Substitutions in a nanobody against a Chloroflexota protein

The target is a pyridoxamine 5'-phosphate oxidase N-terminal domain-containing protein from Chloroflexota.

Target sequence: MTSQLSDWARQFLHELHYAVLSTLNPDGSAQLTTMWYVLGDDATIIMSTLTHVRKVKNLRRDARIAICVPDGNRYVSLSGQASICEEQSRVRRDIEQLVQRYVPDEAARPQTVELLFGQGRVSLHFTPEKVTEFSL

Starting nanobody, numbered sequentially rather than by an antibody scheme: QVQLVESGGGMVQPGGSLRLSCAASGFIFSNDILSWVRRAPGKGPEWVSVIPSWTGLTSYADSVEGRFTISRDNAKNTLYLQMNSLKPEDTALYYCARLALSADIVRYYWGQGTQVTVSS

All structures and binding outcomes here are a computer model's predictions, not measurements.

What does L57K, in the nanobody's CDR2 loop, do to the starting design, our first reference? Result: predicted affinity is about the same. L57 has no stable contact with the target. In the mutant, K57 forms a backbone hydrogen bond with target Q111, and binder P52 settles against the same residue. These contacts bring no evident benefit, and the substitution is not kept.

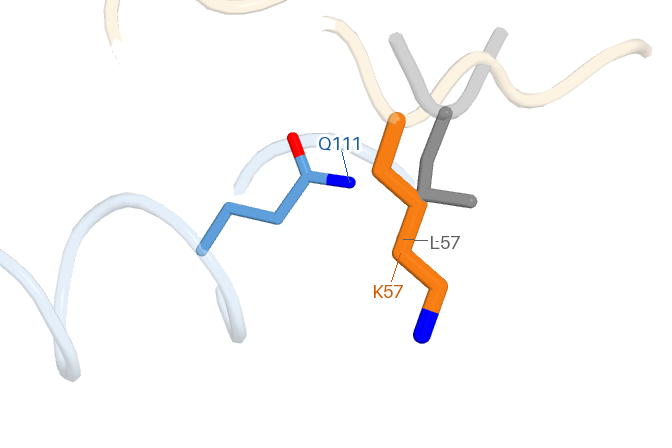
L57K beside target Q111, with the old side chain in gray, the new one in orange and the target in blue. Each close-up shows one of several predicted models, with close polar atoms joined by dashes; the discussion ignores those that don't recur across predictions.

How does T55N, also in CDR2, fare? Result: predicted binding is essentially unchanged. Neither threonine nor asparagine engages the target consistently in this setting, so one small polar side chain simply stands in for another. The start remains the reference.

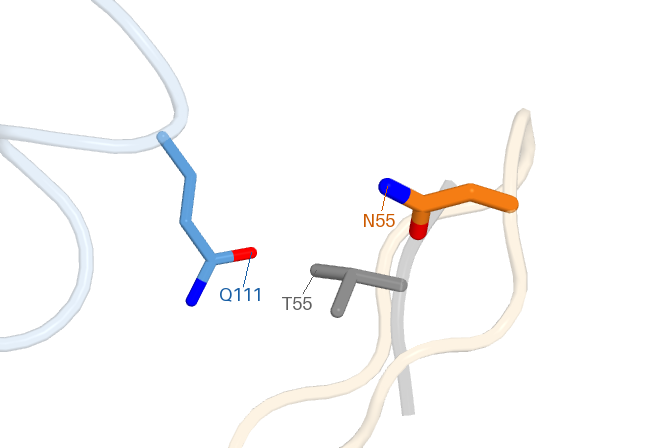
T55N, shown with target Q111.

What happens when I33V in CDR1 is paired with P52Q in CDR2? Result: the pair is predicted to weaken binding. In the reference, binder I33 only grazes target A108 and T112, and P52 grazes target Q111. The mutant cannot be placed reliably on the target. A shorter side chain at 33 or the loss of proline's rigidity at 52 could be responsible, but the effects cannot be separated, and both substitutions are dropped.

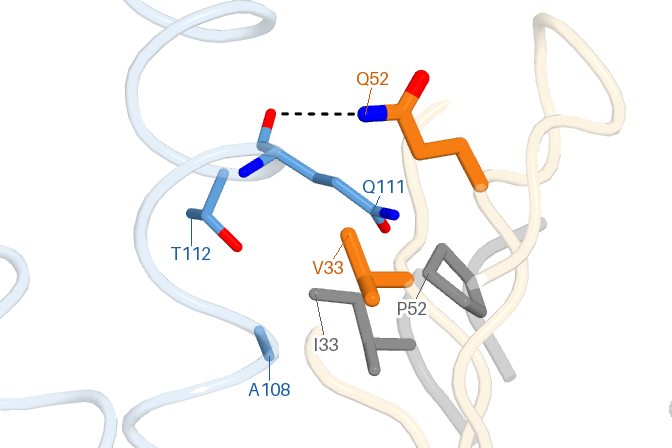
I33V and P52Q with target A108, Q111 and T112.

What about L101H, in CDR3? Result: predicted affinity is lower, and the reference stands. Binder L101 rests against target L115, one leucine on another, while the histidine mutant has no dependable binding pose. A polar ring is probably a poor partner for this hydrophobic part of a target helix.

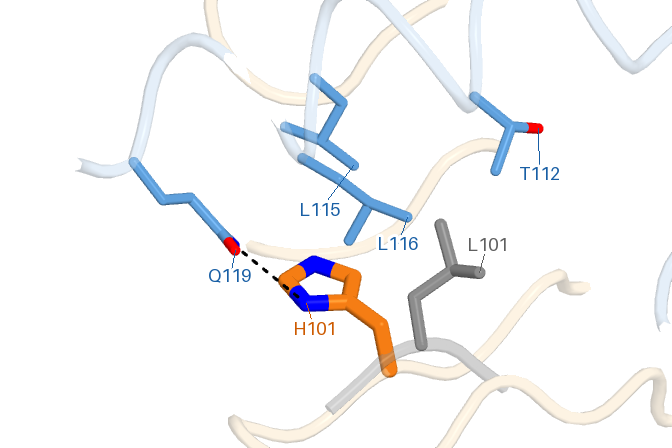
L101H with target T112, L115, L116 and Q119.

How do the CDR3 substitutions L99V and L101I perform together? Result: they are predicted to strengthen binding, and this mutant becomes the reference. V99 keeps the contact that leucine makes with target V103. I101 lies against target T112 and L116 as well as the original partner, L115, and binder P52 now presses on target Q111. The side chains stay hydrophobic but branch closer to the backbone, which may fit this surface better. Since they arrive together, neither can take the credit alone.

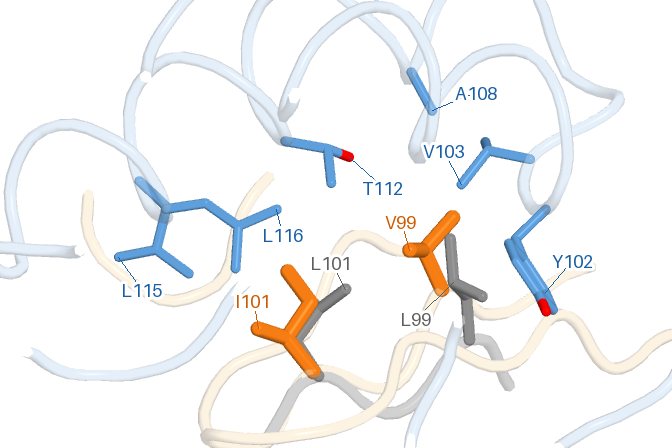
L99V and L101I with target Y102, V103, A108, T112, L115 and L116.

What does S102M do at the next CDR3 position? Result: predicted affinity holds level. S102 has a backbone hydrogen bond with target R121, whereas M102 only brushes target L116 and R121. The longer, greasier side chain seems to find no pocket, and losing the bond appears to cost little. The reference keeps serine.

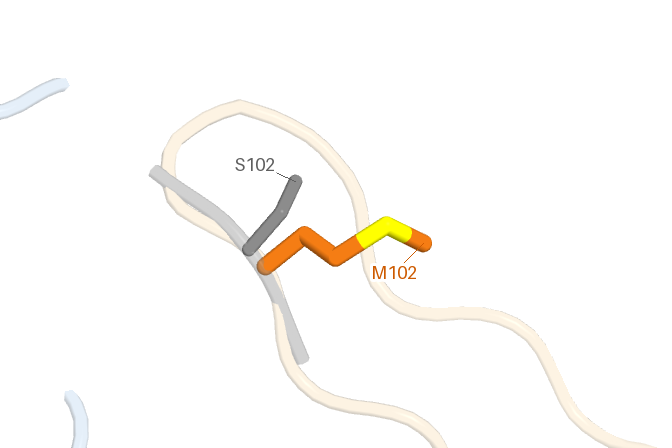
A close-up of S102M in the nanobody.

How does the design respond to I33H in CDR1? Result: predicted affinity is far lower, and the mutant is set aside. In the current reference, I33 sits against target Q111 and T112, which H33 hardly reaches. Elsewhere, binder S35 loses its hydrogen bond to target D105, and binder P52 and W54 both come away from Q111. A new contact between binder Y108 and target V103 does not compensate. The polar ring seems to unsettle the way both CDR1 and CDR2 meet the target.

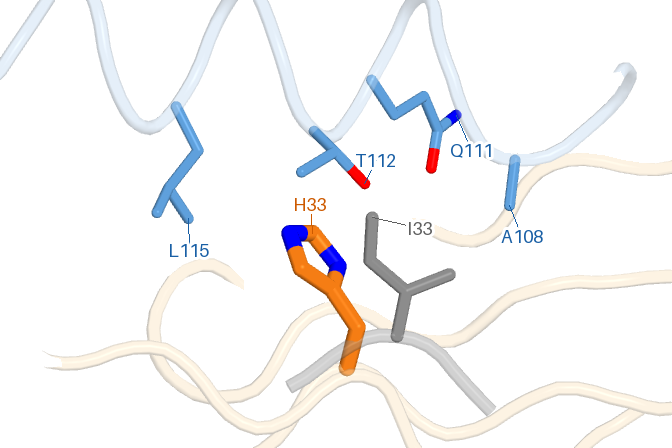
I33H with target A108, Q111, T112 and L115.

What comes of combining V99P and D104S in CDR3? Result: this mutant is predicted to weaken binding greatly and is not kept. In the reference, V99 touches target V103. Binder D104 lies against target M35, shares a backbone-to-backbone hydrogen bond with W36, hydrogen-bonds to T49 and forms a salt bridge with K55. The mutant's placement is too uncertain to read contacts from. Serine cannot make the salt bridge and proline may distort the loop, so either could contribute.

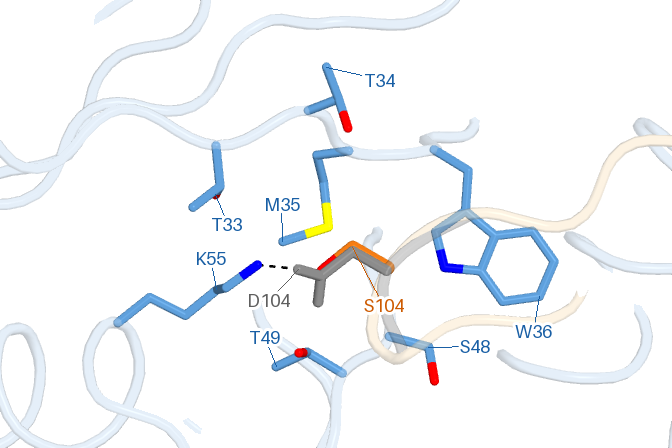
D104S with target residues including M35, W36, T49 and K55.

And what does D104G do on its own? Result: predicted affinity falls sharply, so aspartate stays. No trustworthy pose emerges for the mutant, but this time the loss traces to one position. Glycine has no side chain to offer target T49 or the positively charged K55, and it may also loosen the loop. The likely reading is that D104 anchors CDR3.

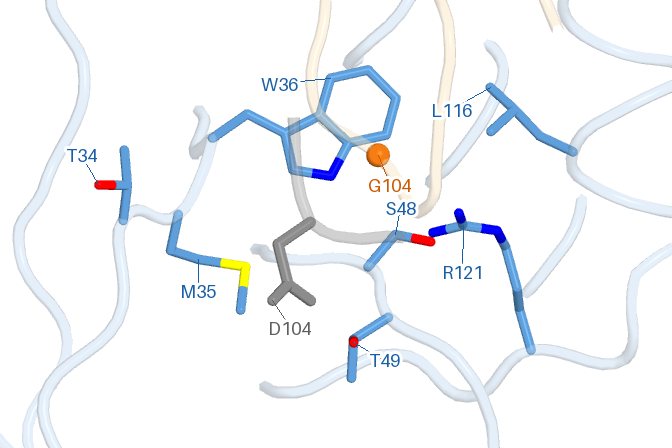
D104G laid onto the reference pose, with target residues including M35, W36, T49 and R121.

What is the effect of I101V in CDR3? Result: there is little change in predicted affinity, and the reference retains isoleucine. Valine, one carbon smaller, gives up target T112 but still meets L115 and L116. This suggests that covering the target's leucines matters more than reaching its threonine.

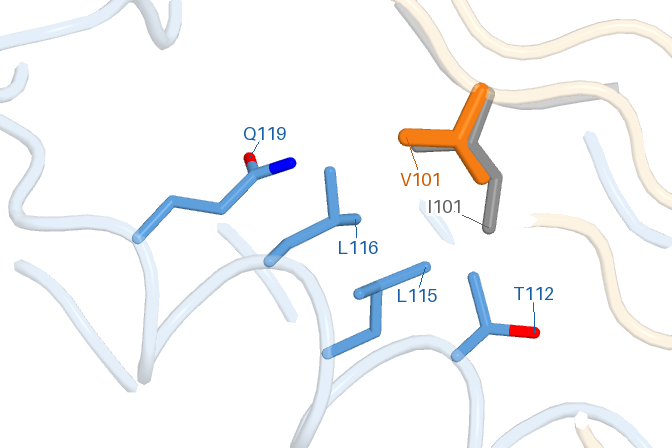
I101V with target T112, L115, L116 and Q119.

How does R107K, further along CDR3, compare? Result: mutant and reference are predicted to bind about equally well. R107 lies against the ring of target Y18, while K107 keeps the positive charge but only skims that ring. Close packing from this position appears dispensable, though the substitution is not carried forward.

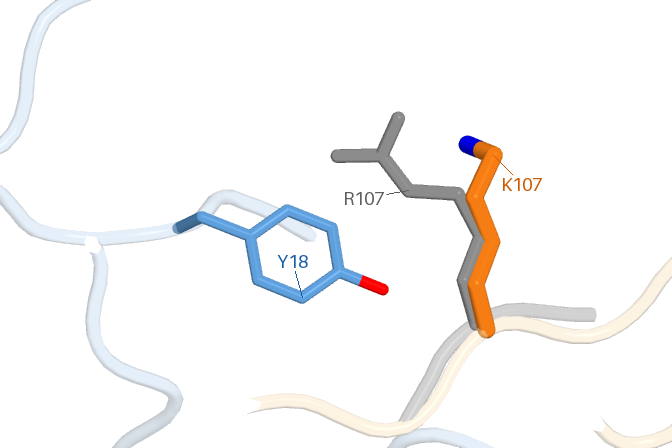
R107K beside target Y18.

What follows from Y108W, its neighbor in CDR3? Result: predicted affinity is lower, and tyrosine stays. Both aromatic side chains rest on target P104 and D105, so the contacts do not explain the difference. Tryptophan's extra bulk or its lack of a hydroxyl might matter.

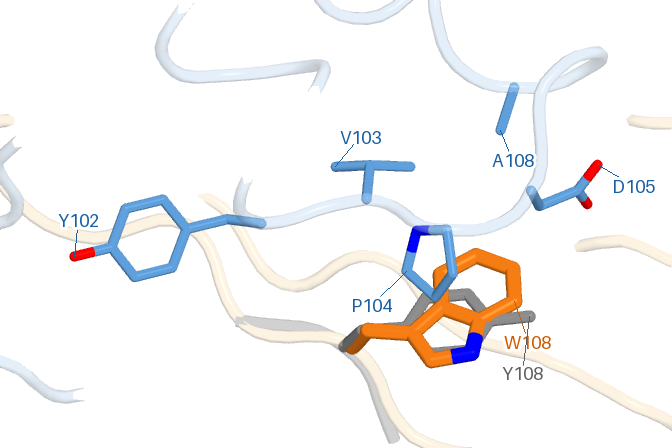
Y108W with target Y102, V103, P104, D105 and A108.

What happens with S102K in CDR3? Result: the substitution is predicted to weaken binding and is dropped. The backbone hydrogen bond between S102 and target R121 disappears, and lysine finds no lasting partner. Methionine loses that bond without a penalty, so a more plausible cause is the positive charge that lysine brings near R121.

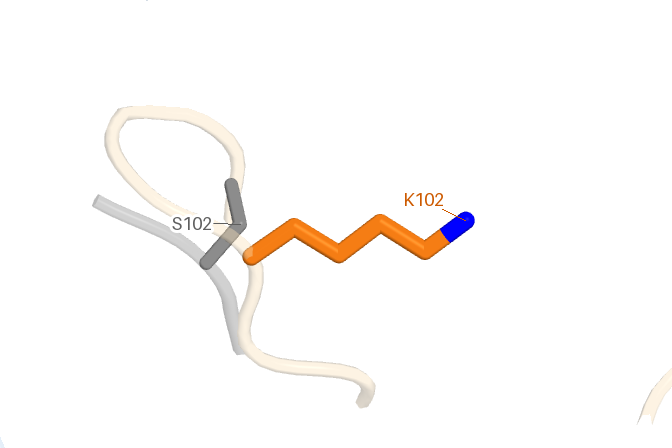
A close-up of S102K in the nanobody.

What does T55N in CDR2 do now that the reference carries V99 and I101? Result: predicted affinity is higher, making this mutant the new reference. Where T55 has no regular partner, N55 hydrogen-bonds to target Q111, a natural pairing for amide side chains. Binder N31 also gains a contact with target L115. The same substitution is neutral in the starting design, so the CDR3 changes may seat the nanobody in a way that lets asparagine reach Q111.

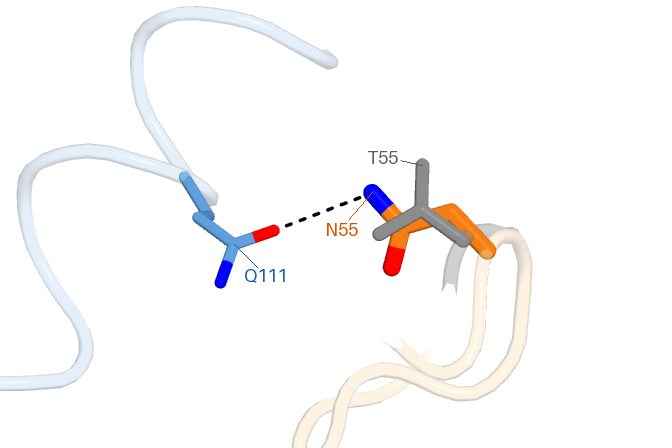
T55N, again shown with target Q111.

How does S102G in CDR3 fare? Result: it is predicted to strengthen binding and joins the reference. G102 lacks serine's backbone hydrogen bond with target R121 and makes only glancing contact with target L116 and R121, so contacts do not account for the gain. Glycine allows backbone angles that other residues resist, which may ease the turn between binder I101 and D104. That would fit the lack of benefit from methionine or lysine.

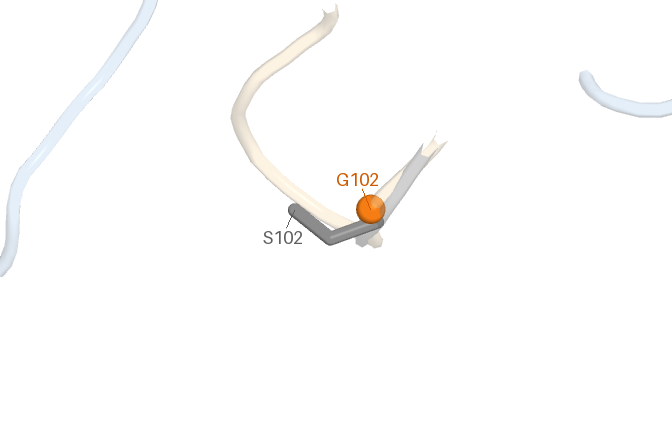
A close-up of S102G in the nanobody.

The best design of the series carries T55N, L99V, L101I and S102G. Its predicted affinity is far higher than that of the start, and its interface is modelled with confidence.

Final sequence: QVQLVESGGGMVQPGGSLRLSCAASGFIFSNDILSWVRRAPGKGPEWVSVIPSWNGLTSYADSVEGRFTISRDNAKNTLYLQMNSLKPEDTALYYCARVAIGADIVRYYWGQGTQVTVSS

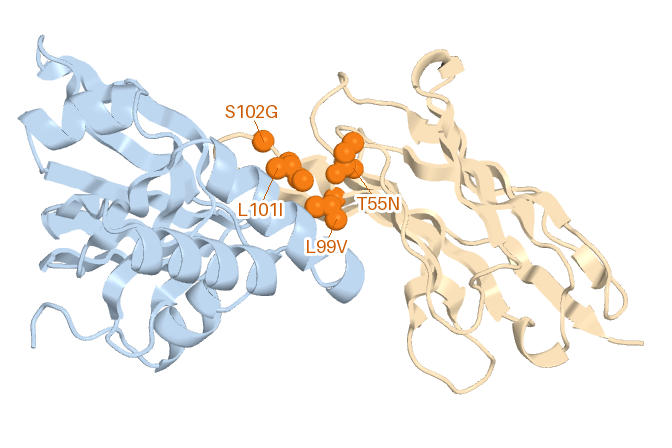
The whole final complex, with the target in pale blue, the nanobody in pale orange and the side chains that differ from the start as orange spheres.

Against this target, the predictions favor a CDR3 that combines an acidic anchor with compact hydrophobic side chains. Binder D104 supplies the anchor at target W36, T49 and K55. Valine at 99 meets target V103, and isoleucine or valine at 101 covers target L115 and L116. Glycine is the preferred residue among those tried at 102, and tyrosine at 108 suits target P104 and D105. Binder A103, I105 and V106 add contacts across target L50, R121, T34, Y18 and W36, although no mutant tests them.

Outside CDR3, the predictions favor a close fit around target Q111, with a hydrophobic isoleucine at 33, P52 and W54 alongside, and asparagine at 55 once V99 and I101 are present. They argue most strongly against removing the aspartate at 104 or putting histidine at 33. They also disfavor histidine at 101, lysine at 102, tryptophan at 108 and the pairing of I33V with P52Q.